# Antibody Fv variants against a phage HP1 protein

The target is the uncharacterized 11.3 kDa protein encoded in the lys 3' region of Haemophilus phage HP1. The site considered here is mostly helical, with contributions from two loop segments, and offers both hydrophobic and polar side chains.

Target sequence: MEKTQAQSLLEKLTGNLKDSVTLNVAGVDFTFIRDNAAYDQMLNDIESNNKVTPIKDYLLAIVAREQKEALLEIIHVPTLAAQLAAKVNEVFVPEIQITVKN

Starting Fv: VH: QVQLVQSGAEVKKPGSSVKVSCKASGYTRLISAVSWVRQAPGQGLEYLGIILPLFDRPNYNEKFKGRVTITADKSTSTAYMELSSLRSEDTAVYYCARIEFSEDDDEPSKEVWGQGTMVTVSS VL: DVVMTQSPLSLPVTLGQPASISCRSSQSLVDSNGNTYLYWFQQRPGQSPRRLIYKVSNRDSGVPDRFSGSGSGTDFTLKISRVEAEDVGVYYCMQDLQSPRTFGQGTKLEIK

Here is the predicted structure of the unmutated complex.
Amino acid sequence: MEKTQAQSLLEKLTGNLKDSVTLNVAGVDFTFIRDNAAYDQMLNDIESNNKVTPIKDYLLAIVAREQKEALLEIIHVPTLAAQLAAKVNEVFVPEIQITVKN
Amino acid sequence: QVQLVQSGAEVKKPGSSVKVSCKASGYTRLISAVSWVRQAPGQGLEYLGIILPLFDRPNYNEKFKGRVTITADKSTSTAYMELSSLRSEDTAVYYCARIEFSEDDDEPSKEVWGQGTMVTVSS
Amino acid sequence: DVVMTQSPLSLPVTLGQPASISCRSSQSLVDSNGNTYLYWFQQRPGQSPRRLIYKVSNRDSGVPDRFSGSGSGTDFTLKISRVEAEDVGVYYCMQDLQSPRTFGQGTKLEIK
């Protein structure tokens, strides 16, 4: 047996998801790398702190390593972190159909 | 500045469901949380759950798991709470509360509450 | 669930006098970074709750400076230095370290 039922389901739920996304910000490309654990940590930190800082920390943690300094220079532009996170979320966190069977 | 307006009072029979809406008006931020809290007549406050609308990520009080569904429509700035399999002990005022997160570390977040929605469950 | 216990549950106070409300949690509200997730809410008669204090001692915007919060670990206090007529209502502490968020039973403040 090469795969369990759980491994097959996981592939079905994630099979069309990219491991990275590149966003153009005012002519400059930034590449972000999927990190589901970092995403979950960000959500927990937002709920505990009521601040946008966890969103900035998340984006800085998942951006391509060589681009971190460049992102730091712009991440504090008002609303930018929220807008980037929304676009990244569209790619990394799909909307999964869950329905109640009667 | 931000105001929350909830849907009107409801009278329901046991076993049915209720869906309460919570619409934000005025200036709203992309990063916010909406929580739901209820208060039975003459009683204290009880937490139902929370959603971060930007991330569409609800988190529920386990006491209500399987009966409560919290959703958000970002395009209309409206959050919803649906409670199913209603019982007489679910009779309460249901509140939404919105936390608008601060982008400036020097400013506290803002928390605003809706006016409440009375849900009465009686046979 | 973290149990939040308030005392007293009923607090009659003379106008202009101080009031003190105690809140105790069944476990520490301090995270690994030293942050303490204890909040105070006010609910005036016929109104929705309003956050007064966040993270133990920080007053929310528009909250008069006669309100102060203190405490650490599991024991917390809300103080009103001089009670005014508009302070009548029910006060709740809440913890937000552990899911689900839980509230104390409430302390009803009345003018005697």

Binder residues carry H: for the heavy chain or L: for the light chain, and target residues have no prefix. Numbering is sequential along each chain and follows no antibody scheme. All structures and outcomes are computed predictions, unconfirmed by experiment. Each mutant is built on and compared with the working design, the best so far. At first this is the starting Fv, which has no reliable placement on the target.

## 1. H:p.Ile31Val

Shortening H:Ile31 in CDR-H1 to valine leaves the prediction as poor as before. Neither version docks convincingly, so there are no contacts to interpret, and the mutation is dropped.

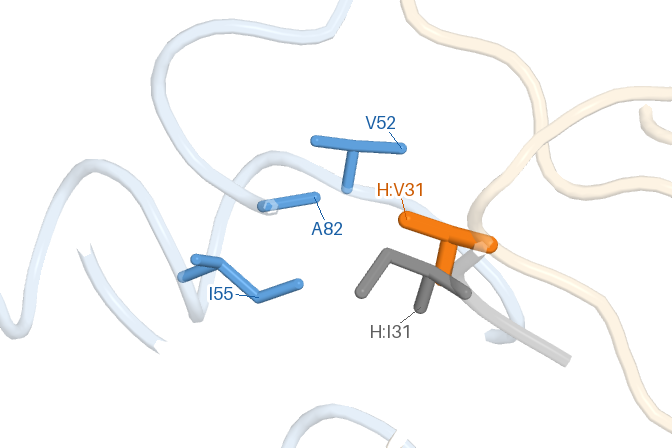
H:p.Ile31Val, with the old side chain in gray, the new one in orange, and target Val52, Ile55 and Ala82 in blue. These views use one predicted model apiece and draw its polar contacts as dashes; the text follows the consensus of the predictions, so the two can differ.

## 2. H:p.Ile31Asn

Asparagine at the same position comes out neither ahead nor behind in the prediction. With a polar amide in place of the hydrocarbon, the placement is still uncertain. H:Ile31 stays.

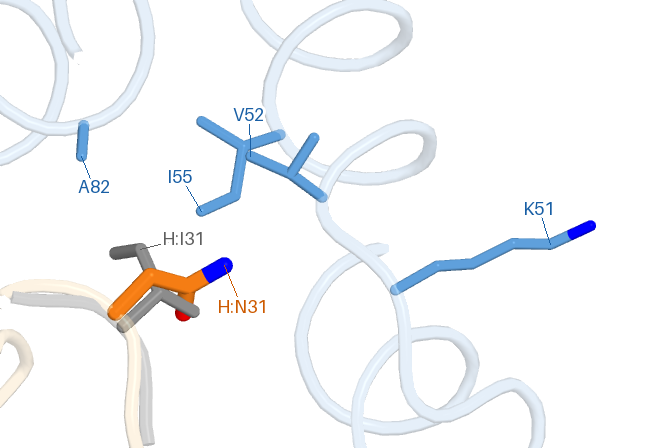
H:p.Ile31Asn with target Lys51, Val52, Ile55 and Ala82.

## 3. H:p.Asp104Gln

The calculation is indifferent to glutamine in place of H:Asp104. Removing this negative charge from CDR-H3 does not settle the Fv on the target, and the working design is unchanged.

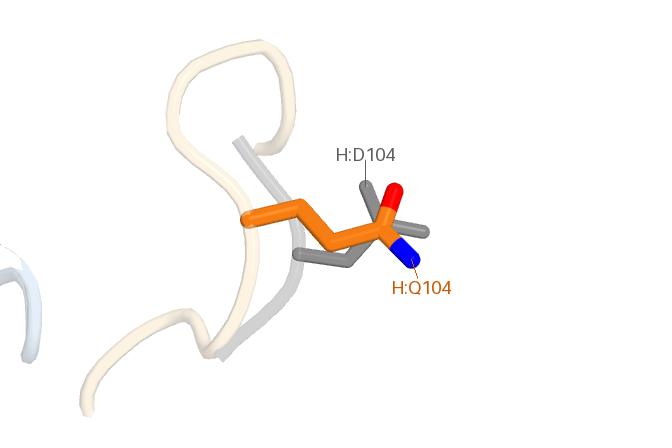
H:p.Asp104Gln, with no target residue near enough to draw.

## 4. L:p.Lys55Tyr/L:p.Arg101His

Tyrosine in CDR-L2 and histidine in CDR-L3 leave the modelled interface equally poor. Two long, positive side chains give way to rings, but no dependable pose emerges. Neither mutation is kept.

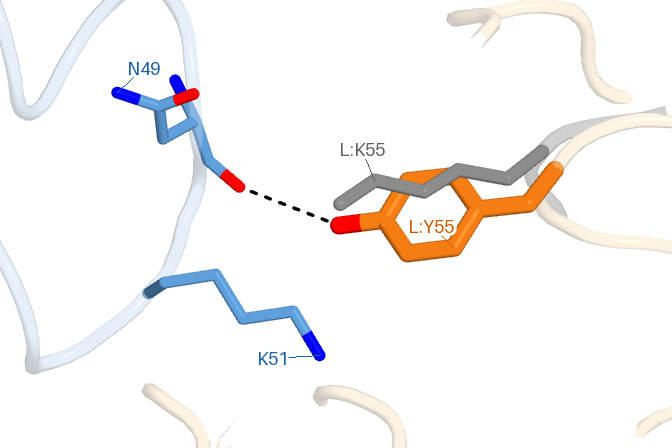
L:p.Lys55Tyr with target Asn49 and Lys51, the old binder overlaid on the new pose.

## 5. H:p.Arg57Trp/H:p.Ser102Leu

Tryptophan in CDR-H2 with leucine in CDR-H3 brings no predicted gain. Both add hydrophobic surface, yet the orientation of the Fv remains unresolved, so the starting sequence stands.

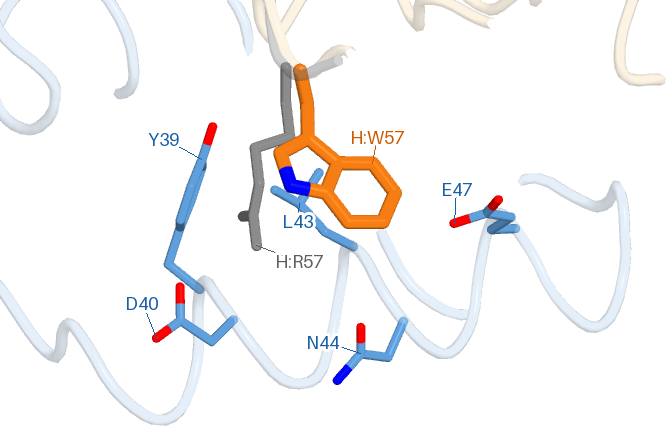
H:p.Arg57Trp with target Tyr39, Asp40, Leu43, Asn44 and Glu47.

## 6. L:p.Asp96Thr

With threonine replacing L:Asp96 in CDR-L3, the modelled interface improves. The Fv now has a credible pose, in which L:Thr96 rests against Ser48 and hydrogen-bonds to its backbone.

Threonine offers a hydroxyl that can donate a hydrogen bond and a methyl group for packing. Aspartate offers neither, and its charge may be unwelcome near the target backbone and the neighboring Glu47. That is an inference, since there is no trustworthy aspartate complex to compare. This mutant becomes the working design.

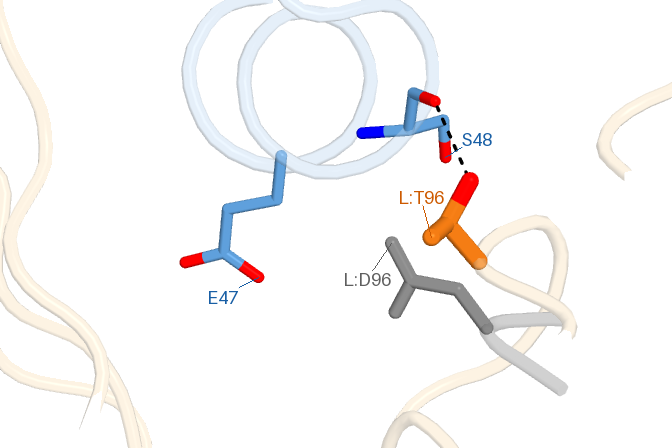
L:p.Asp96Thr with target Glu47 and Ser48.

## 7. H:p.Leu52Ile/H:p.Asp104Tyr

Isoleucine in CDR-H2 together with tyrosine in CDR-H3 comes out about level in the prediction. H:Ile52 keeps the leucine's contact with Ile46 and also reaches Leu43, while neither H:Asp104 nor H:Tyr104 holds a steady contact.

The pose shifts. H:Phe55 gains packing with Ala86 and a hydrogen bond from its backbone to Asn89, and H:Arg57 bonds to Asn36. However, both leave Leu43, and H:Leu30 leaves Ala82. The gains and losses appear to cancel, and the pair is not carried forward.

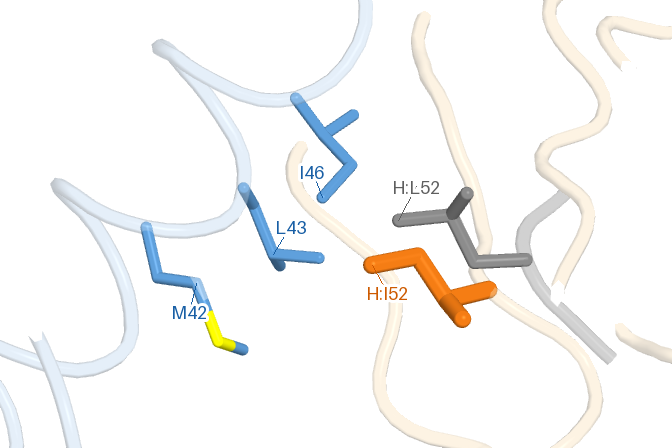
H:p.Leu52Ile with target Met42, Leu43 and Ile46.

## 8. H:p.Ile31Val/H:p.Asp104Tyr

Valine in CDR-H1 together with the same CDR-H3 tyrosine is favored by the calculation. Where H:Ile31 lies against Ile55 and Ala82, the smaller H:Val31 meets Val52 and Ile55. H:Tyr104 rests on Pro78, whereas the aspartate has no regular partner. Aromatic rings often pack well against proline.

Neither mutation can take the credit alone. Valine does not help in mutant 1, which lacks a reliable pose, and tyrosine brings no gain alongside H:Ile52 in mutant 7. Both enter the working design.

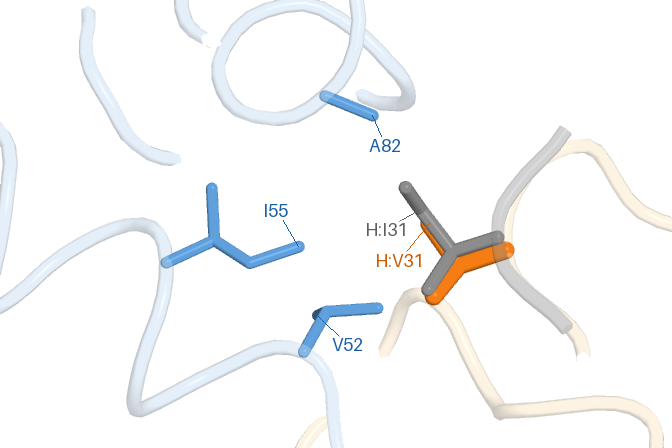
H:p.Ile31Val with target Val52, Ile55 and Ala82.

## 9. H:p.Leu52Ile

Swapping H:Leu52 for isoleucine on its own leaves the modelled interaction about as strong. Both isomers contact Ile46, which suggests that either branching pattern fits. Elsewhere, H:Glu103 picks up Val52 and bonds through its backbone to Lys56, while a backbone hydrogen bond between L:Thr96 and Ser48 is lost. Leucine is retained.

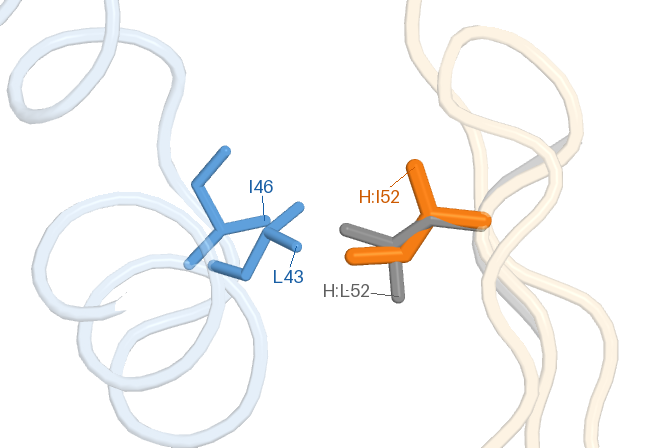
H:p.Leu52Ile with target Leu43 and Ile46.

## 10. H:p.Phe101Leu/L:p.Asn35Asp/L:p.Tyr37Leu

Leucine in CDR-H3, combined with aspartate and leucine in CDR-L1, is predicted to stabilize the complex. L:Asn35 makes no lasting contact, but L:Asp35 hydrogen-bonds to Asn49 and forms a salt bridge with Lys51. L:Lys55 also gains a hydrogen bond to Asn49.

The leucines cover less than the rings they replace. H:Leu101 keeps Ile46, Asn50 and Lys51 but gives up Val52, and L:Leu37 keeps Ser48 but gives up Asn49. A backbone hydrogen bond between L:Thr96 and Ser48 also goes. Better polar pairing around Asn49 and Lys51 may outweigh these losses, although the effects of the three mutations cannot be separated. All are kept.

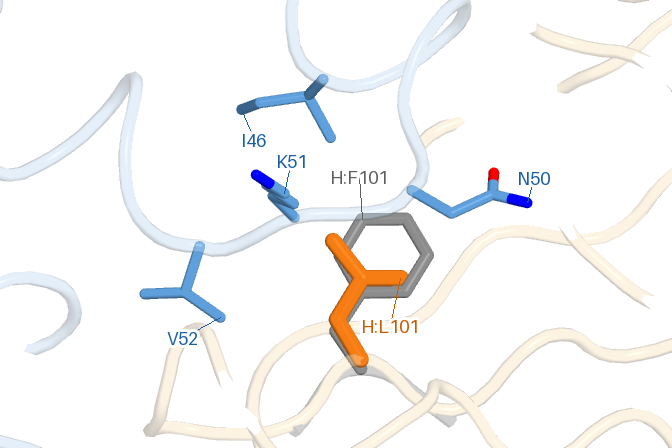
H:p.Phe101Leu with target Ile46, Asn50, Lys51 and Val52.

## 11. H:p.Ala33Leu

When H:Ala33 in CDR-H1 becomes leucine, the modelled interaction gets stronger. Alanine has no consistent contact with the target, whereas H:Leu33 reaches Glu47. Despite its charged tip, glutamate has methylene groups that a hydrophobic neighbor can cover, so the leucine plausibly fills a gap. L:Lys55 also adds a hydrogen bond to the Asn49 backbone. The mutation joins the working design.

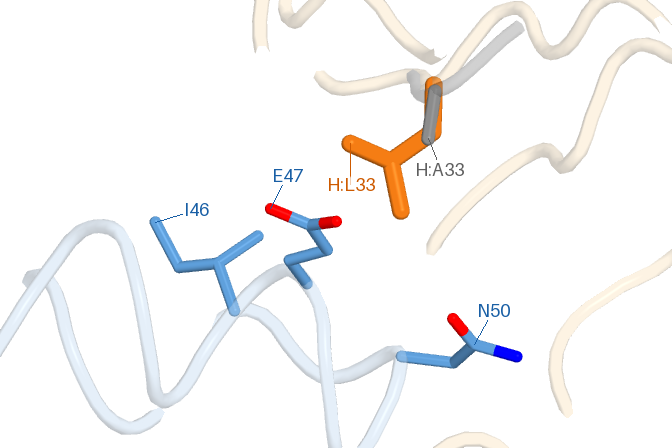
H:p.Ala33Leu with target Ile46, Glu47 and Asn50.

## 12. H:p.Tyr104Phe

Phenylalanine in place of H:Tyr104 makes little difference to the calculation. In the current working design the tyrosine only grazes Pro78, and H:Phe104 sits on it more fully. H:Glu103 also meets Pro78, but H:Leu54 loses Ala86. The hydroxyl seems dispensable, though removing it earns nothing, and tyrosine stays.

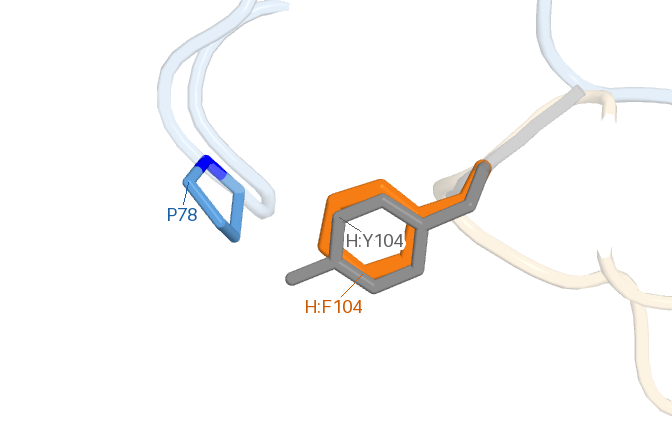
H:p.Tyr104Phe with target Pro78.

## 13. H:p.Ser109Asn

The modelled interface holds steady when H:Ser109 in CDR-H3 becomes asparagine. Serine hardly reaches Asn50, while the longer amide hydrogen-bonds to its backbone. H:Leu33 adds contacts with Ile46 and Asn50, and H:Tyr47 bonds to Glu47. Against that, H:Val31 loses Val52, and H:Leu101 loses Lys51 and Val52. The lost packing may offset the new contacts, and the mutation is set aside.

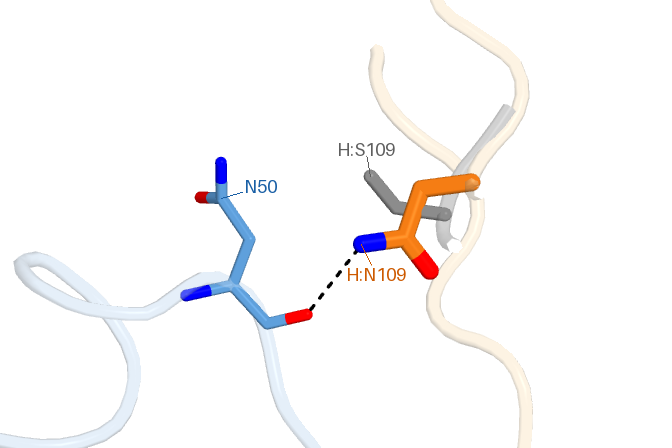
H:p.Ser109Asn with target Asn50.

## 14. H:p.Ser102Trp

Tryptophan for H:Ser102 in CDR-H3 is neither favored nor disfavored by the calculation. Both residues merely brush Val52, so the large ring seems to find no pocket. H:Leu33 gains Asn50, H:Leu52 gains Glu47 and H:Glu103 gains Pro78, while H:Leu101 loses Lys51. These shifts bring no net benefit, and serine remains.

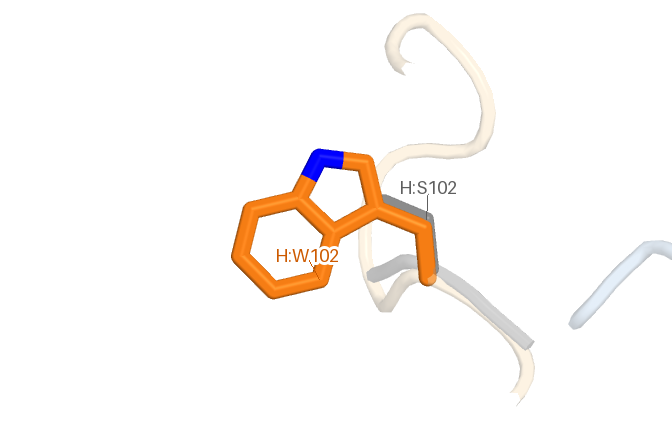
H:p.Ser102Trp, with no target residue near enough to draw.

## 15. L:p.Asp31Leu/L:p.Thr96Leu/L:p.Arg101Leu

With leucine at one CDR-L1 and two CDR-L3 positions, the mutant comes out far behind in the prediction. In the working design, L:Asp31 hydrogen-bonds to Asn49, L:Thr96 to the Ser48 backbone, and L:Arg101 to both Asn50 and the Glu47 backbone.

Leucine side chains can make none of these bonds, and the Fv no longer has a reliable placement. This polar network probably anchors the light chain, though the combined change does not show which member matters most. The mutant is discarded.

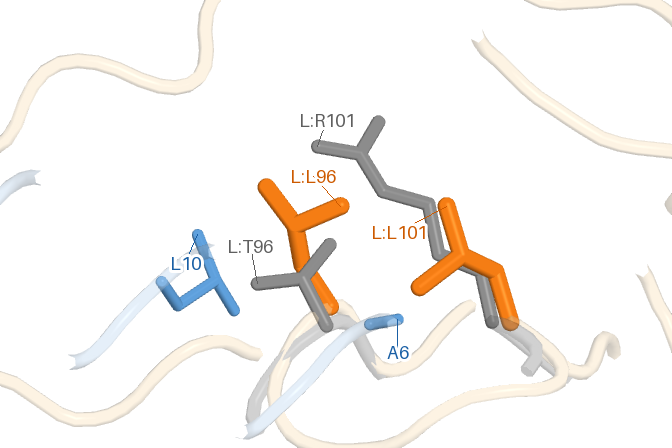
L:p.Thr96Leu/L:p.Arg101Leu with target Ala6 and Leu10, the old binder overlaid on the new pose.

## 16. H:p.Arg57Val

Predicted stability hardly moves when H:Arg57 in CDR-H2 becomes valine. Arginine lies against Leu43, whereas the short valine only skims Tyr39, Leu43 and Glu47. H:Ser102 gains a backbone-to-backbone hydrogen bond with Val52, and H:Asp105 meets Lys51. However, H:Val31 loses Ile55, and H:Asp56 comes close to the likewise negative Glu95. The arginine appears replaceable, but it stays in the working design.

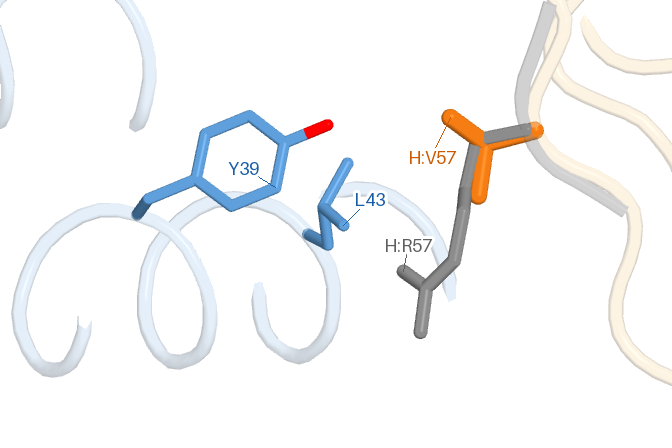
H:p.Arg57Val with target Tyr39 and Leu43.

## 17. L:p.Asn33Asp

Aspartate for L:Asn33 in CDR-L1 roughly ties with the working design in the prediction. Either residue makes only marginal contact with Asn49, so the added charge seems to find no partner. L:Lys55 loses its bond to the Asn49 backbone, and H:Asp56 approaches the like charge of Glu95. The mutation is not adopted.

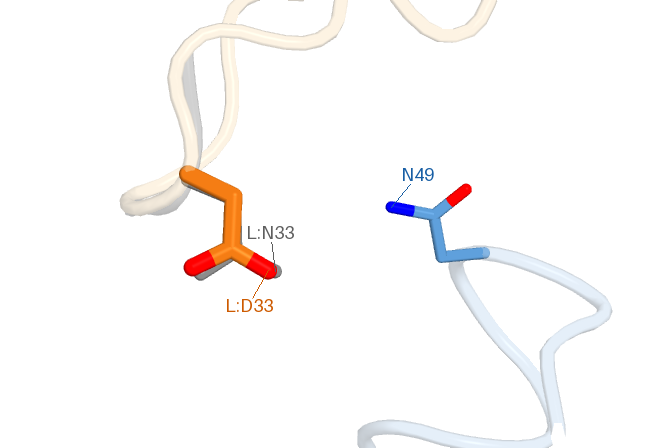
L:p.Asn33Asp with target Asn49.

## The final design

The overall best is mutant 11, which comes out far ahead of the start in the prediction and has a confidently modelled interface. It carries H:p.Ile31Val/H:p.Ala33Leu/H:p.Phe101Leu/H:p.Asp104Tyr and L:p.Asn35Asp/L:p.Tyr37Leu/L:p.Asp96Thr.

Final Fv: VH: QVQLVQSGAEVKKPGSSVKVSCKASGYTRLVSLVSWVRQAPGQGLEYLGIILPLFDRPNYNEKFKGRVTITADKSTSTAYMELSSLRSEDTAVYYCARIELSEYDDEPSKEVWGQGTMVTVSS VL: DVVMTQSPLSLPVTLGQPASISCRSSQSLVDSNGDTLLYWFQQRPGQSPRRLIYKVSNRDSGVPDRFSGSGSGTDFTLKISRVEAEDVGVYYCMQTLQSPRTFGQGTKLEIK

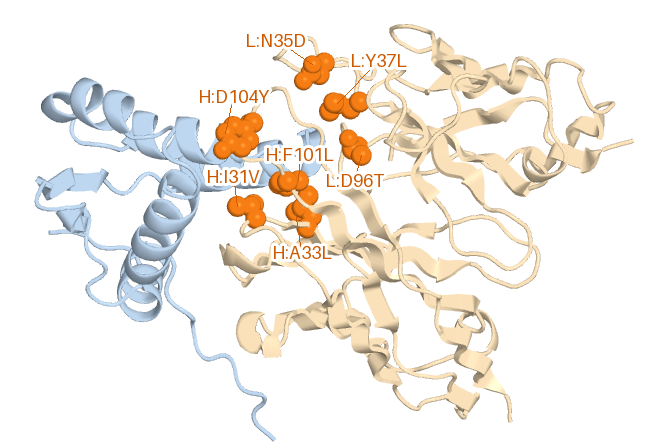
The whole final complex, with the target in pale blue, the binder in pale orange, and side chains that differ from the start as orange spheres.

## What this target wants from a binder

The predictions favor hydrogen-bonding side chains opposite the target stretch from Glu47 to Asn50. L:Thr96 and L:Arg101 engage its backbone, with the arginine also bonding to Asn50. L:Asp31, L:Asp35 and L:Lys55 converge on Asn49, H:Asn59 bonds to Glu47, and L:Leu37 packs beside them on Ser48 and Asn49.

Over the adjoining helical surface, the favored design is hydrophobic. H:Phe55 lies among Met42, Leu43, Ile55, Ala85 and Asn89, supported by the aliphatic H:Leu30, H:Val31, H:Leu52 and H:Leu54. The roles of H:Leu30, H:Leu54 and H:Phe55 rest on modelled contacts alone, since no mutant varies them. H:Leu33 is preferred to alanine against Glu47, and H:Leu101 covers Asn50 to Val52. Further along CDR-H3, H:Glu103 hydrogen-bonds to the Thr79 backbone and H:Asp105 to Thr53.

The calculations argue against aspartate in place of L:Thr96, and strongly against replacing L:Asp31, L:Thr96 and L:Arg101 together with leucine. Extra bulk at H:Ser102 or negative charge at L:Asn33, where the binder only grazes the target, brings no predicted benefit.